Engineer: The target is EthD, the ethyl tert-butyl ether degradation protein from Fusarium.

Target sequence: MSHQAFVLYPSGPSFDMDYYLKKHMPFVSAKFGPLGLKSWKIISFEEGAPFQVQATLEWDSIEAIDKAVASEAGKEVFGDVPNFYSEQPVLLKGPVVGAETISSS

Starting minibinder sequence: SNASAEERRKARVAFGKNIPLGFLAKAKDEAEMRRILQRARELSLPEDYREILEQVLEDVRAEDTAQARKVARVVEEVLGEL

In silico complex, binder last:
Amino acid sequence: MSHQAFVLYPSGPSFDMDYYLKKHMPFVSAKFGPLGLKSWKIISFEEGAPFQVQATLEWDSIEAIDKAVASEAGKEVFGDVPNFYSEQPVLLKGPVVGAETISSS
Amino acid sequence: SNASAEERRKARVAFGKNIPLGFLAKAKDEAEMRRILQRARELSLPEDYREILEQVLEDVRAEDTAQARKVARVVEEVLGEL
Repeated sequence: MSHQAFVLYPSGPSFDMDYYLKKHMPFVSAKFGPLGLKSWKIISFEEGAPFQVQATLEWDSIEAIDKAVASEAGKEVFGDVPNFYSEQPVLLKGPVVGAETISSS
Repeated sequence: SNASAEERRKARVAFGKNIPLGFLAKAKDEAEMRRILQRARELSLPEDYREILEQVLEDVRAEDTAQARKVARVVEEVLGEL
């Protein structure tokens, strides 16, 4: 069963996407991978949206998310945010409660 | 479960503490520090905010820098205003 976490960055402040993709997200992979992070992808939203960037992170469990966030690794990962963004992001998390792959076959 | 609820609370507090810490370390003056703490308040549950500030204070008191001492003083003032 898949569990999702989302880190949402409000619109307005500048966002250093190059640093984020080349430095921050590889750092996240290294720190959170051993703790149960399975994959991530980054969405860049259209201008005018209330959030400009979303990280979508697939985890083994909600418990893994909570432990990782509370760990020293979590302190290091979230302590890196000022290097690419000037405001505080929002963390959302929860289990996938429904899913379907729509097949054309 | 109740154990899962306590773990979720601990994670909320840890997230609420760790993000502001990075910004506070780079804040240029007290006004910016207060804006960071106010934003942390806005992004947290009301019942978590005091503990978030207490954990920020604990972490910055463990550092021996001029910046950490400035942050500690501002956090203490904000705690006293609650």

All structures and outcomes here are computed predictions, and none has been measured.

Is the binder mutant F23T predicted to be an improvement?

Analyst: No, a large regression. Phe23, on the binder's first helix, rests against target Val81 and Pro82 and the loop from Tyr85 to Gln88. With threonine there, the binder cannot be placed reliably. A small polar side chain probably cannot cover the surface that the ring does.

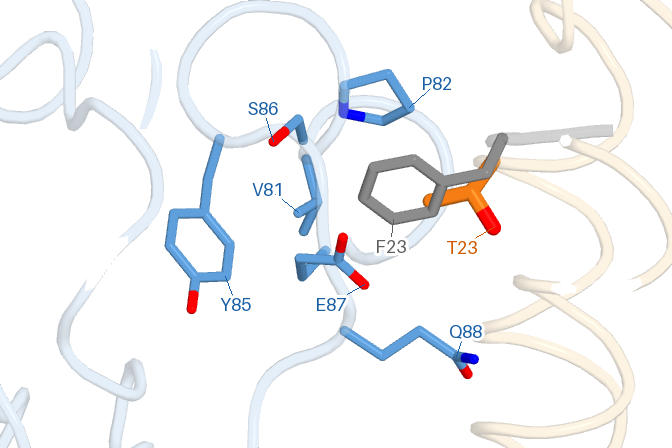
F23T beside target Val81, Pro82 and Tyr85 to Gln88, with the old side chain gray, the new one orange and the target's residues blue. Dashes in these pictures mark polar contacts in a single prediction; the discussion ignores those that don't recur across predictions.

Engineer: What does A14W+F15W do to the modelled strength of the complex?

Analyst: It is predicted to weaken it greatly. On the first helix, Ala14 meets target Ala70, while Phe15 lies against target Phe78 and Leu91. The mutant has no dependable arrangement on the target. Tryptophan may be too bulky at either position or both.

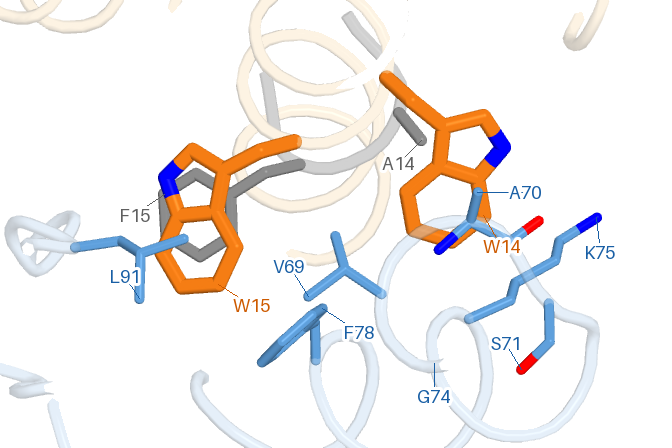
A14W+F15W near target Ala70, Phe78 and Leu91.

Engineer: Does S4R+G22L+D59M improve or worsen predicted binding?

Analyst: It worsens the prediction sharply. Binder Ser4 has no lasting contact, Gly22 grazes target Gly79 and Pro82, and Asp59, on the third helix, forms a salt bridge with target Lys75. No clear complex emerges for the mutant. Losing the charge pair or crowding position 22 could be responsible, but the effects cannot be separated.

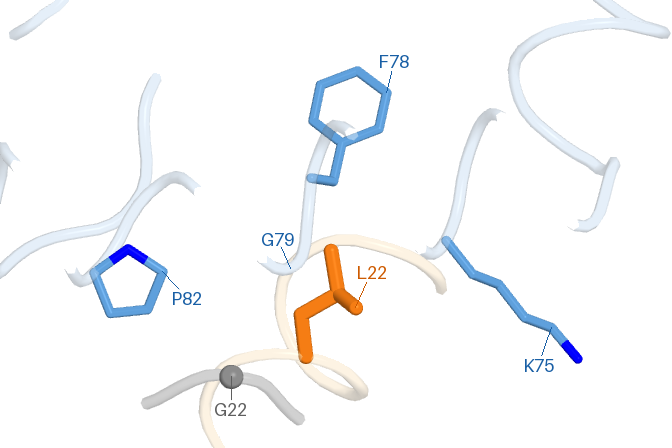
G22L near target Phe78, Gly79 and Pro82.

Engineer: Is A11S+A14Y+F23A expected to be a stronger binder?

Analyst: No, it is predicted to be far weaker. Binder Ala11 and Ala14 sit against Asp66 and Ala70 on a target helix. The mutant makes one polar and the other bulky, removes the ring at position 23, and leaves the binder's placement uncertain. Given F23T, losing that ring may be enough, though the other substitutions could contribute.

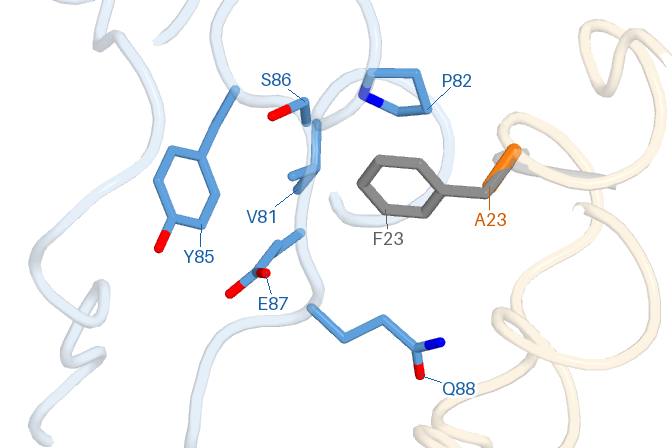
F23A laid onto the earlier design's pose, beside target Val81, Pro82 and Tyr85 to Gln88.

Engineer: Is R8S+D59E predicted to improve on the working design, which is still the starting sequence?

Analyst: Yes, an improvement, and it becomes the working design. Arg8 on the first helix only brushes target Asp66, whereas Ser8 hydrogen-bonds to target Lys93. Glu59 keeps the salt bridge to target Lys75, and binder Pro20 eases away from target Gln88. A small neutral hydrogen-bonding group may suit a spot near lysine better than arginine does, but glutamate's longer reach could also help.

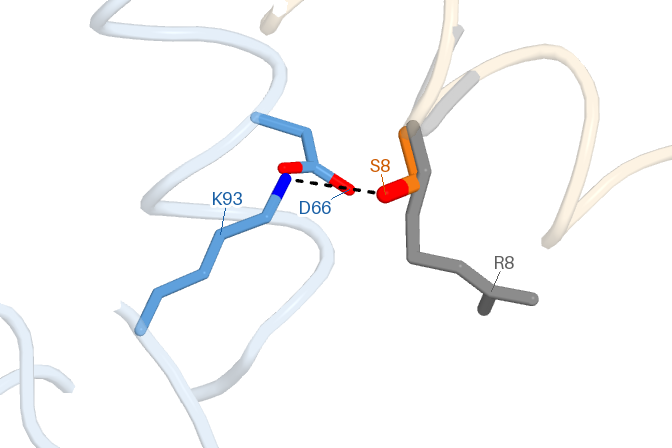
R8S with target Asp66 and Lys93.

Engineer: Does F15V+R39M+E59W represent an improvement in computed binding?

Analyst: No, a severe regression. In the working design, Phe15 contacts target Phe78 and the stretch from Pro89 to Leu91, Arg39 on the second helix leans on target Gln88, and Glu59 pairs with target Lys75. The mutant cannot be positioned with confidence. Less hydrophobic coverage and a missing negative charge are both plausible causes.

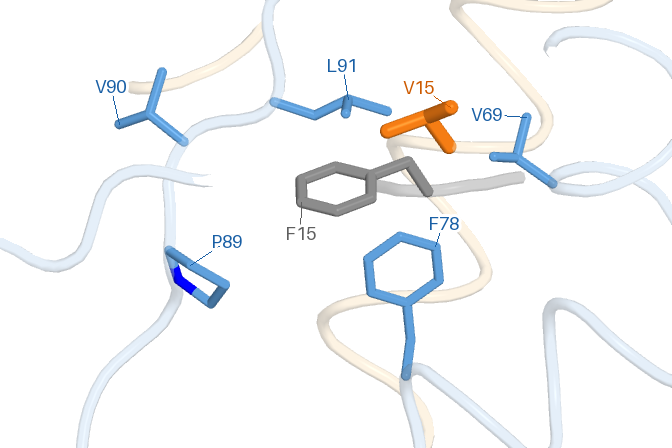
F15V among target Phe78, Pro89, Val90 and Leu91.

Engineer: What does A11I do to the predicted strength of the complex?

Analyst: The modelled complex is much weaker. Binder Ala11 fits against target Asp66 and Val69, and isoleucine leaves no trustworthy bound arrangement. The gap probably has room for a methyl group but not a larger, branched side chain, even a hydrophobic one.

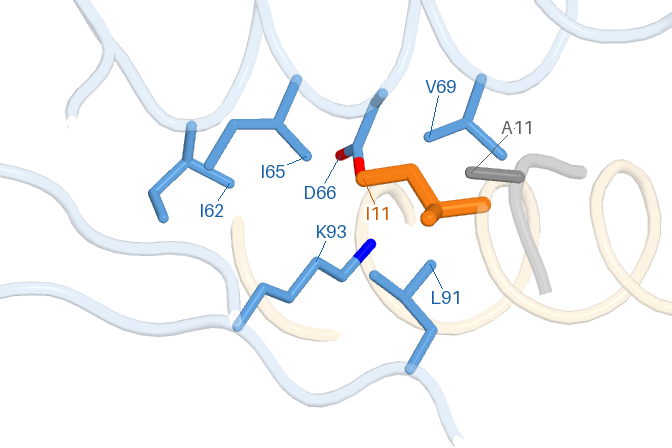
A11I laid onto the earlier design's pose, near target Asp66, Val69 and Leu91.

Engineer: Can you tell me whether S8H+L43M+E59Y improves or worsens modelled binding?

Analyst: Predicted binding gets much worse. His8 loses serine's hydrogen bond to target Lys93 and only skims target Ile62 and Asp66. On the second helix, Met43 contacts target Val90 in place of Gln88. Tyr59 lies along target Lys75 and hydrogen-bonds to it, but offers no charge. Binder Ala11, Phe15 and Phe23 also lose touch with target Val69, Pro89 and Tyr85, respectively, suggesting a generally looser fit.

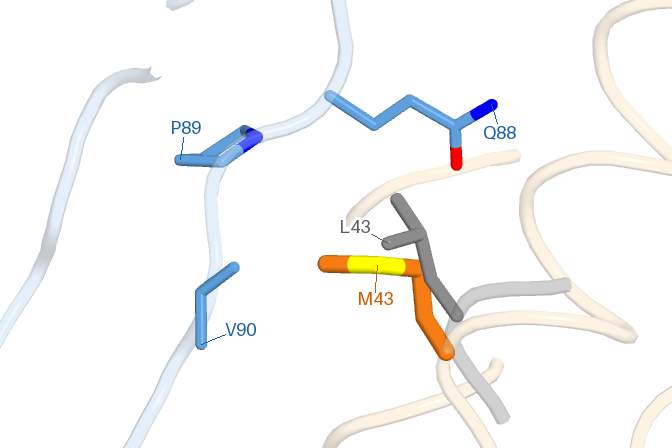
L43M beside target Gln88, Pro89 and Val90.

Engineer: Is the I36L mutant predicted to bind more strongly?

Analyst: No, it is expected to bind far more weakly. Ile36, on the second helix, makes a backbone hydrogen bond with target Gln88, which Leu36 hardly reaches. Binder Ser8 loses its bond to target Lys93, and Ala11 and Phe15 part from target Val69 and Pro89. Leucine has the same backbone, so its different branching may shift how the helices sit.

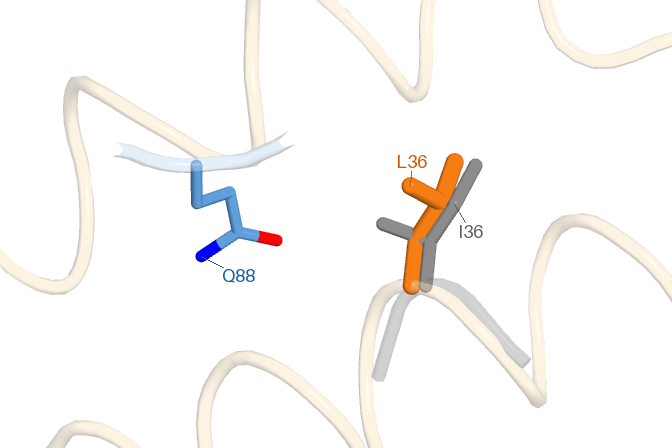
I36L next to target Gln88.

Engineer: Is E7Y+F23V+I36P predicted to be an improvement on the working design?

Analyst: No, a long step backward. Binder Glu7 has only a glancing contact with target Asp66, but Phe23 and Ile36 both engage the target loop around Gln88. The mutant finds no reliable placement. Valine lacks the ring's reach, and proline can distort a helix and cannot donate a backbone hydrogen bond, so either could be harmful.

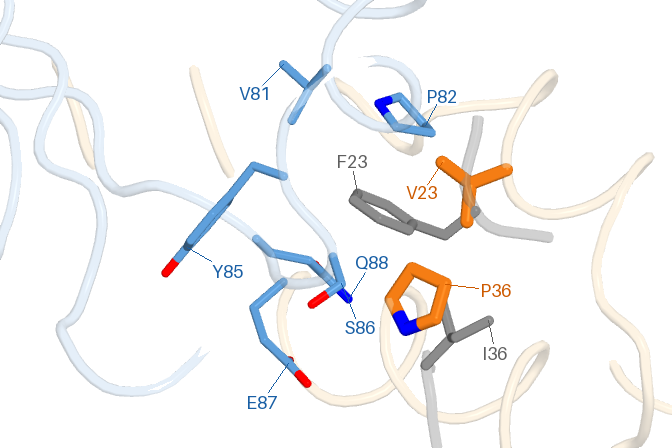
F23V+I36P laid onto the earlier design's pose, near target Val81, Pro82 and Tyr85 to Gln88.

Engineer: Does I19D represent an improvement in predicted binding?

Analyst: No, a major regression. Ile19, on the first helix, nestles among target Phe78, Val81, Gln88 and Pro89. With aspartate, the prediction settles on no convincing complex, probably because burying a charge in this largely nonpolar patch is costly.

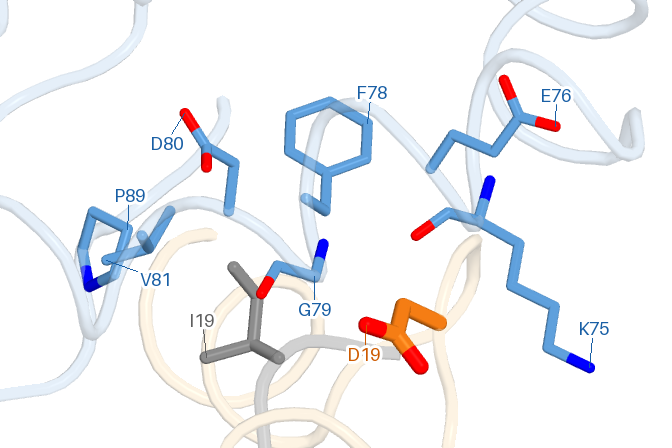
I19D laid onto the earlier design's pose, near target Phe78, Val81 and Pro89.

Engineer: What does P20A do to the computed strength of the complex?

Analyst: It is predicted to strengthen it, so P20A joins the working design. Pro20 scarcely meets target Gln88, and Ala20 has no stable target contact, so direct contacts do not explain the gain. Elsewhere, binder Leu43 now reaches target Val90. Replacing proline may make the first helix more regular and help the binder settle.

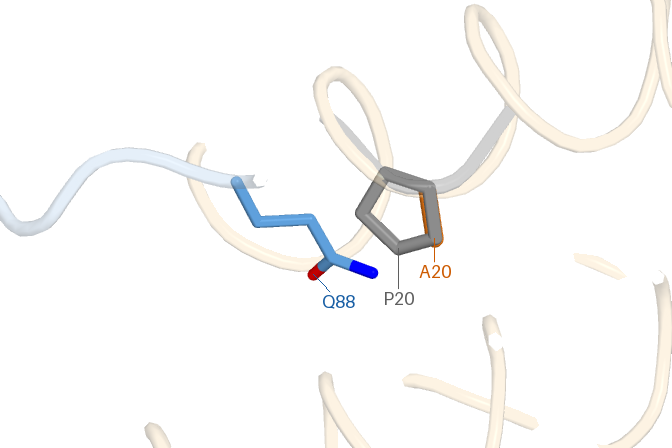
P20A near target Gln88.

Engineer: Does E7R+A14G improve or worsen expected binding?

Analyst: It worsens the prediction. Binder Arg7 lies against target Glu63, Asp66 and Lys67, where Glu7 only grazes Asp66. However, Gly14 gives up alanine's contact with target Ala70, and binder Leu43 leaves target Val90. Glycine's missing methyl group and poor helix propensity may outweigh anything the arginine adds.

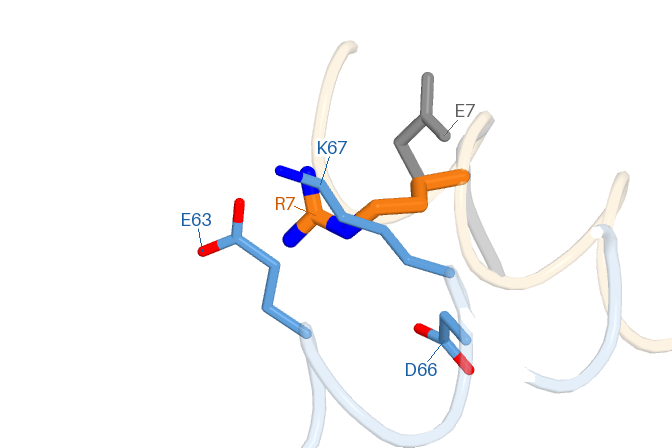
E7R with target Glu63, Asp66 and Lys67.

Engineer: Is I19A+G22N+E59M modelled as a stronger binder?

Analyst: No, it is predicted to be much weaker. Ala19 keeps target Gln88 but loses Phe78, Val81 and Pro89. Met59 cannot form the salt bridge to target Lys75, and Leu43 loses target Val90. Asn22 does more than glycine, hydrogen-bonding to the backbone of target Phe78 and resting on Gly79 and Pro82, but this apparently cannot offset the losses.

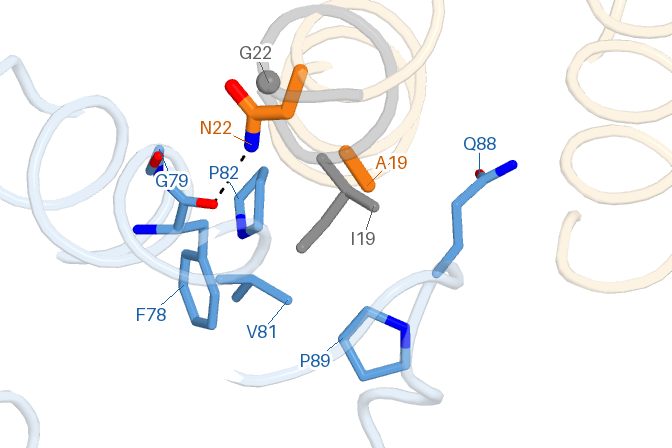
I19A+G22N among target Phe78, Gly79, Val81, Pro82, Gln88 and Pro89.

Engineer: Would F15I be predicted to improve on the working design?

Analyst: No, a big step backward. Ile15 keeps target Leu91 and picks up Val69, but loses Phe78, Pro89 and Val90. Binder Ser8, Ala11 and Ile19 lose target Lys93, Val69 and Val81, respectively. Binder Asn18 and Arg39 gain hydrogen bonds to the target backbone at Val69 and Gln88, without rescuing the mutant. Hydrophobicity alone seems insufficient here, and the ring's length and flat shape probably matter.

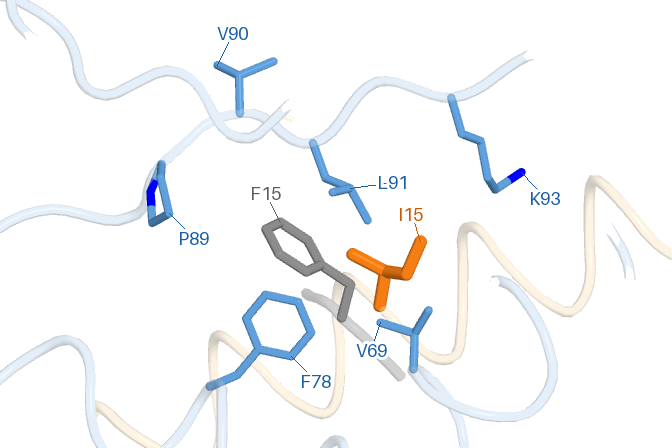
F15I among target Val69, Phe78 and Pro89 to Leu91.

Engineer: Does K10E+K17A+N18F represent an improvement in predicted binding?

Analyst: Yes, an improvement, and all three substitutions are kept. On the first helix, Asn18 touches only target Lys75, whereas Phe18 spreads across Ala70, Gly74, Lys75 and Phe78. Binder Glu59 also fits more closely against target Lys75. Positions 10 and 17 make no persistent target contact before or after. The new ring is a plausible source of the gain, though changes in charge or helix stability may contribute.

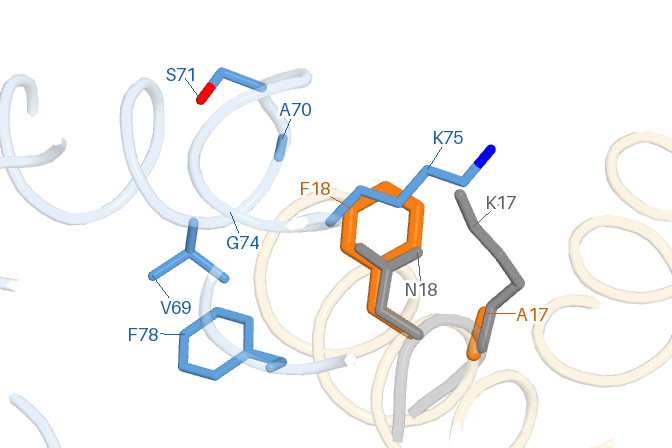
K17A+N18F with target Ala70, Gly74, Lys75 and Phe78.

Engineer: Which design comes out best overall?

Analyst: The one carrying R8S+K10E+K17A+N18F+P20A+D59E. It is predicted to be far better than the start, with a confidently modelled interface.

Final sequence: SNASAEESREARVAFGAFIALGFLAKAKDEAEMRRILQRARELSLPEDYREILEQVLEEVRAEDTAQARKVARVVEEVLGEL

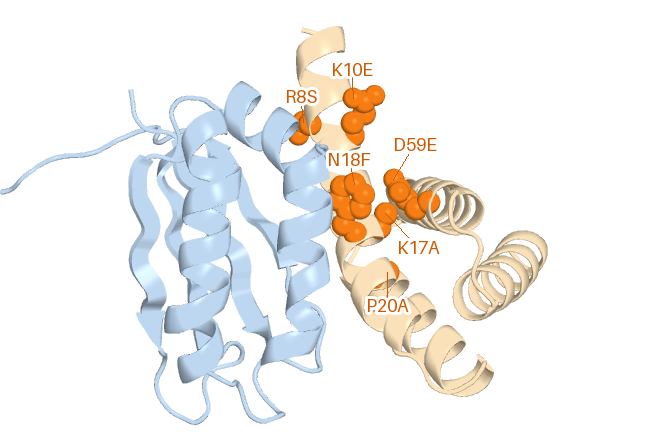
The whole final complex, with the target pale blue, the binder pale orange and side chains that differ from the start as orange spheres.

Engineer: What does this target want from a binder?

Analyst: The predictions favor a hydrophobic face on the binder's first helix. Aromatic Phe15 and aliphatic Ile19 cover the area around target Phe78 and Pro89, while aromatic Phe23 spans target Val81, Pro82 and the following loop. Single substitutions support each of these choices. Phe18 appears to extend that face, small alanines suit positions 11 and 14 against the target helix, and alanine is preferred to proline at 20.

Around this core, the favored design pairs Ser8 with target Lys93, Lys26 with target Asn83, Arg39 with target Glu87, and acidic Glu59 with target Lys75, though none of these is tested alone. Ile36 holds its backbone bond to target Gln88, and Leu43 covers target Gln88 and Val90.

The predictions argue against shrinking the core side chains, putting a charge at 19, adding bulk at 11, or even swapping Ile36 for leucine. Every mutant that replaces Ala14 or removes the acid at 59 also fares worse, though always alongside other substitutions. In these models, new contacts at the edge do not make up for lost packing at the center.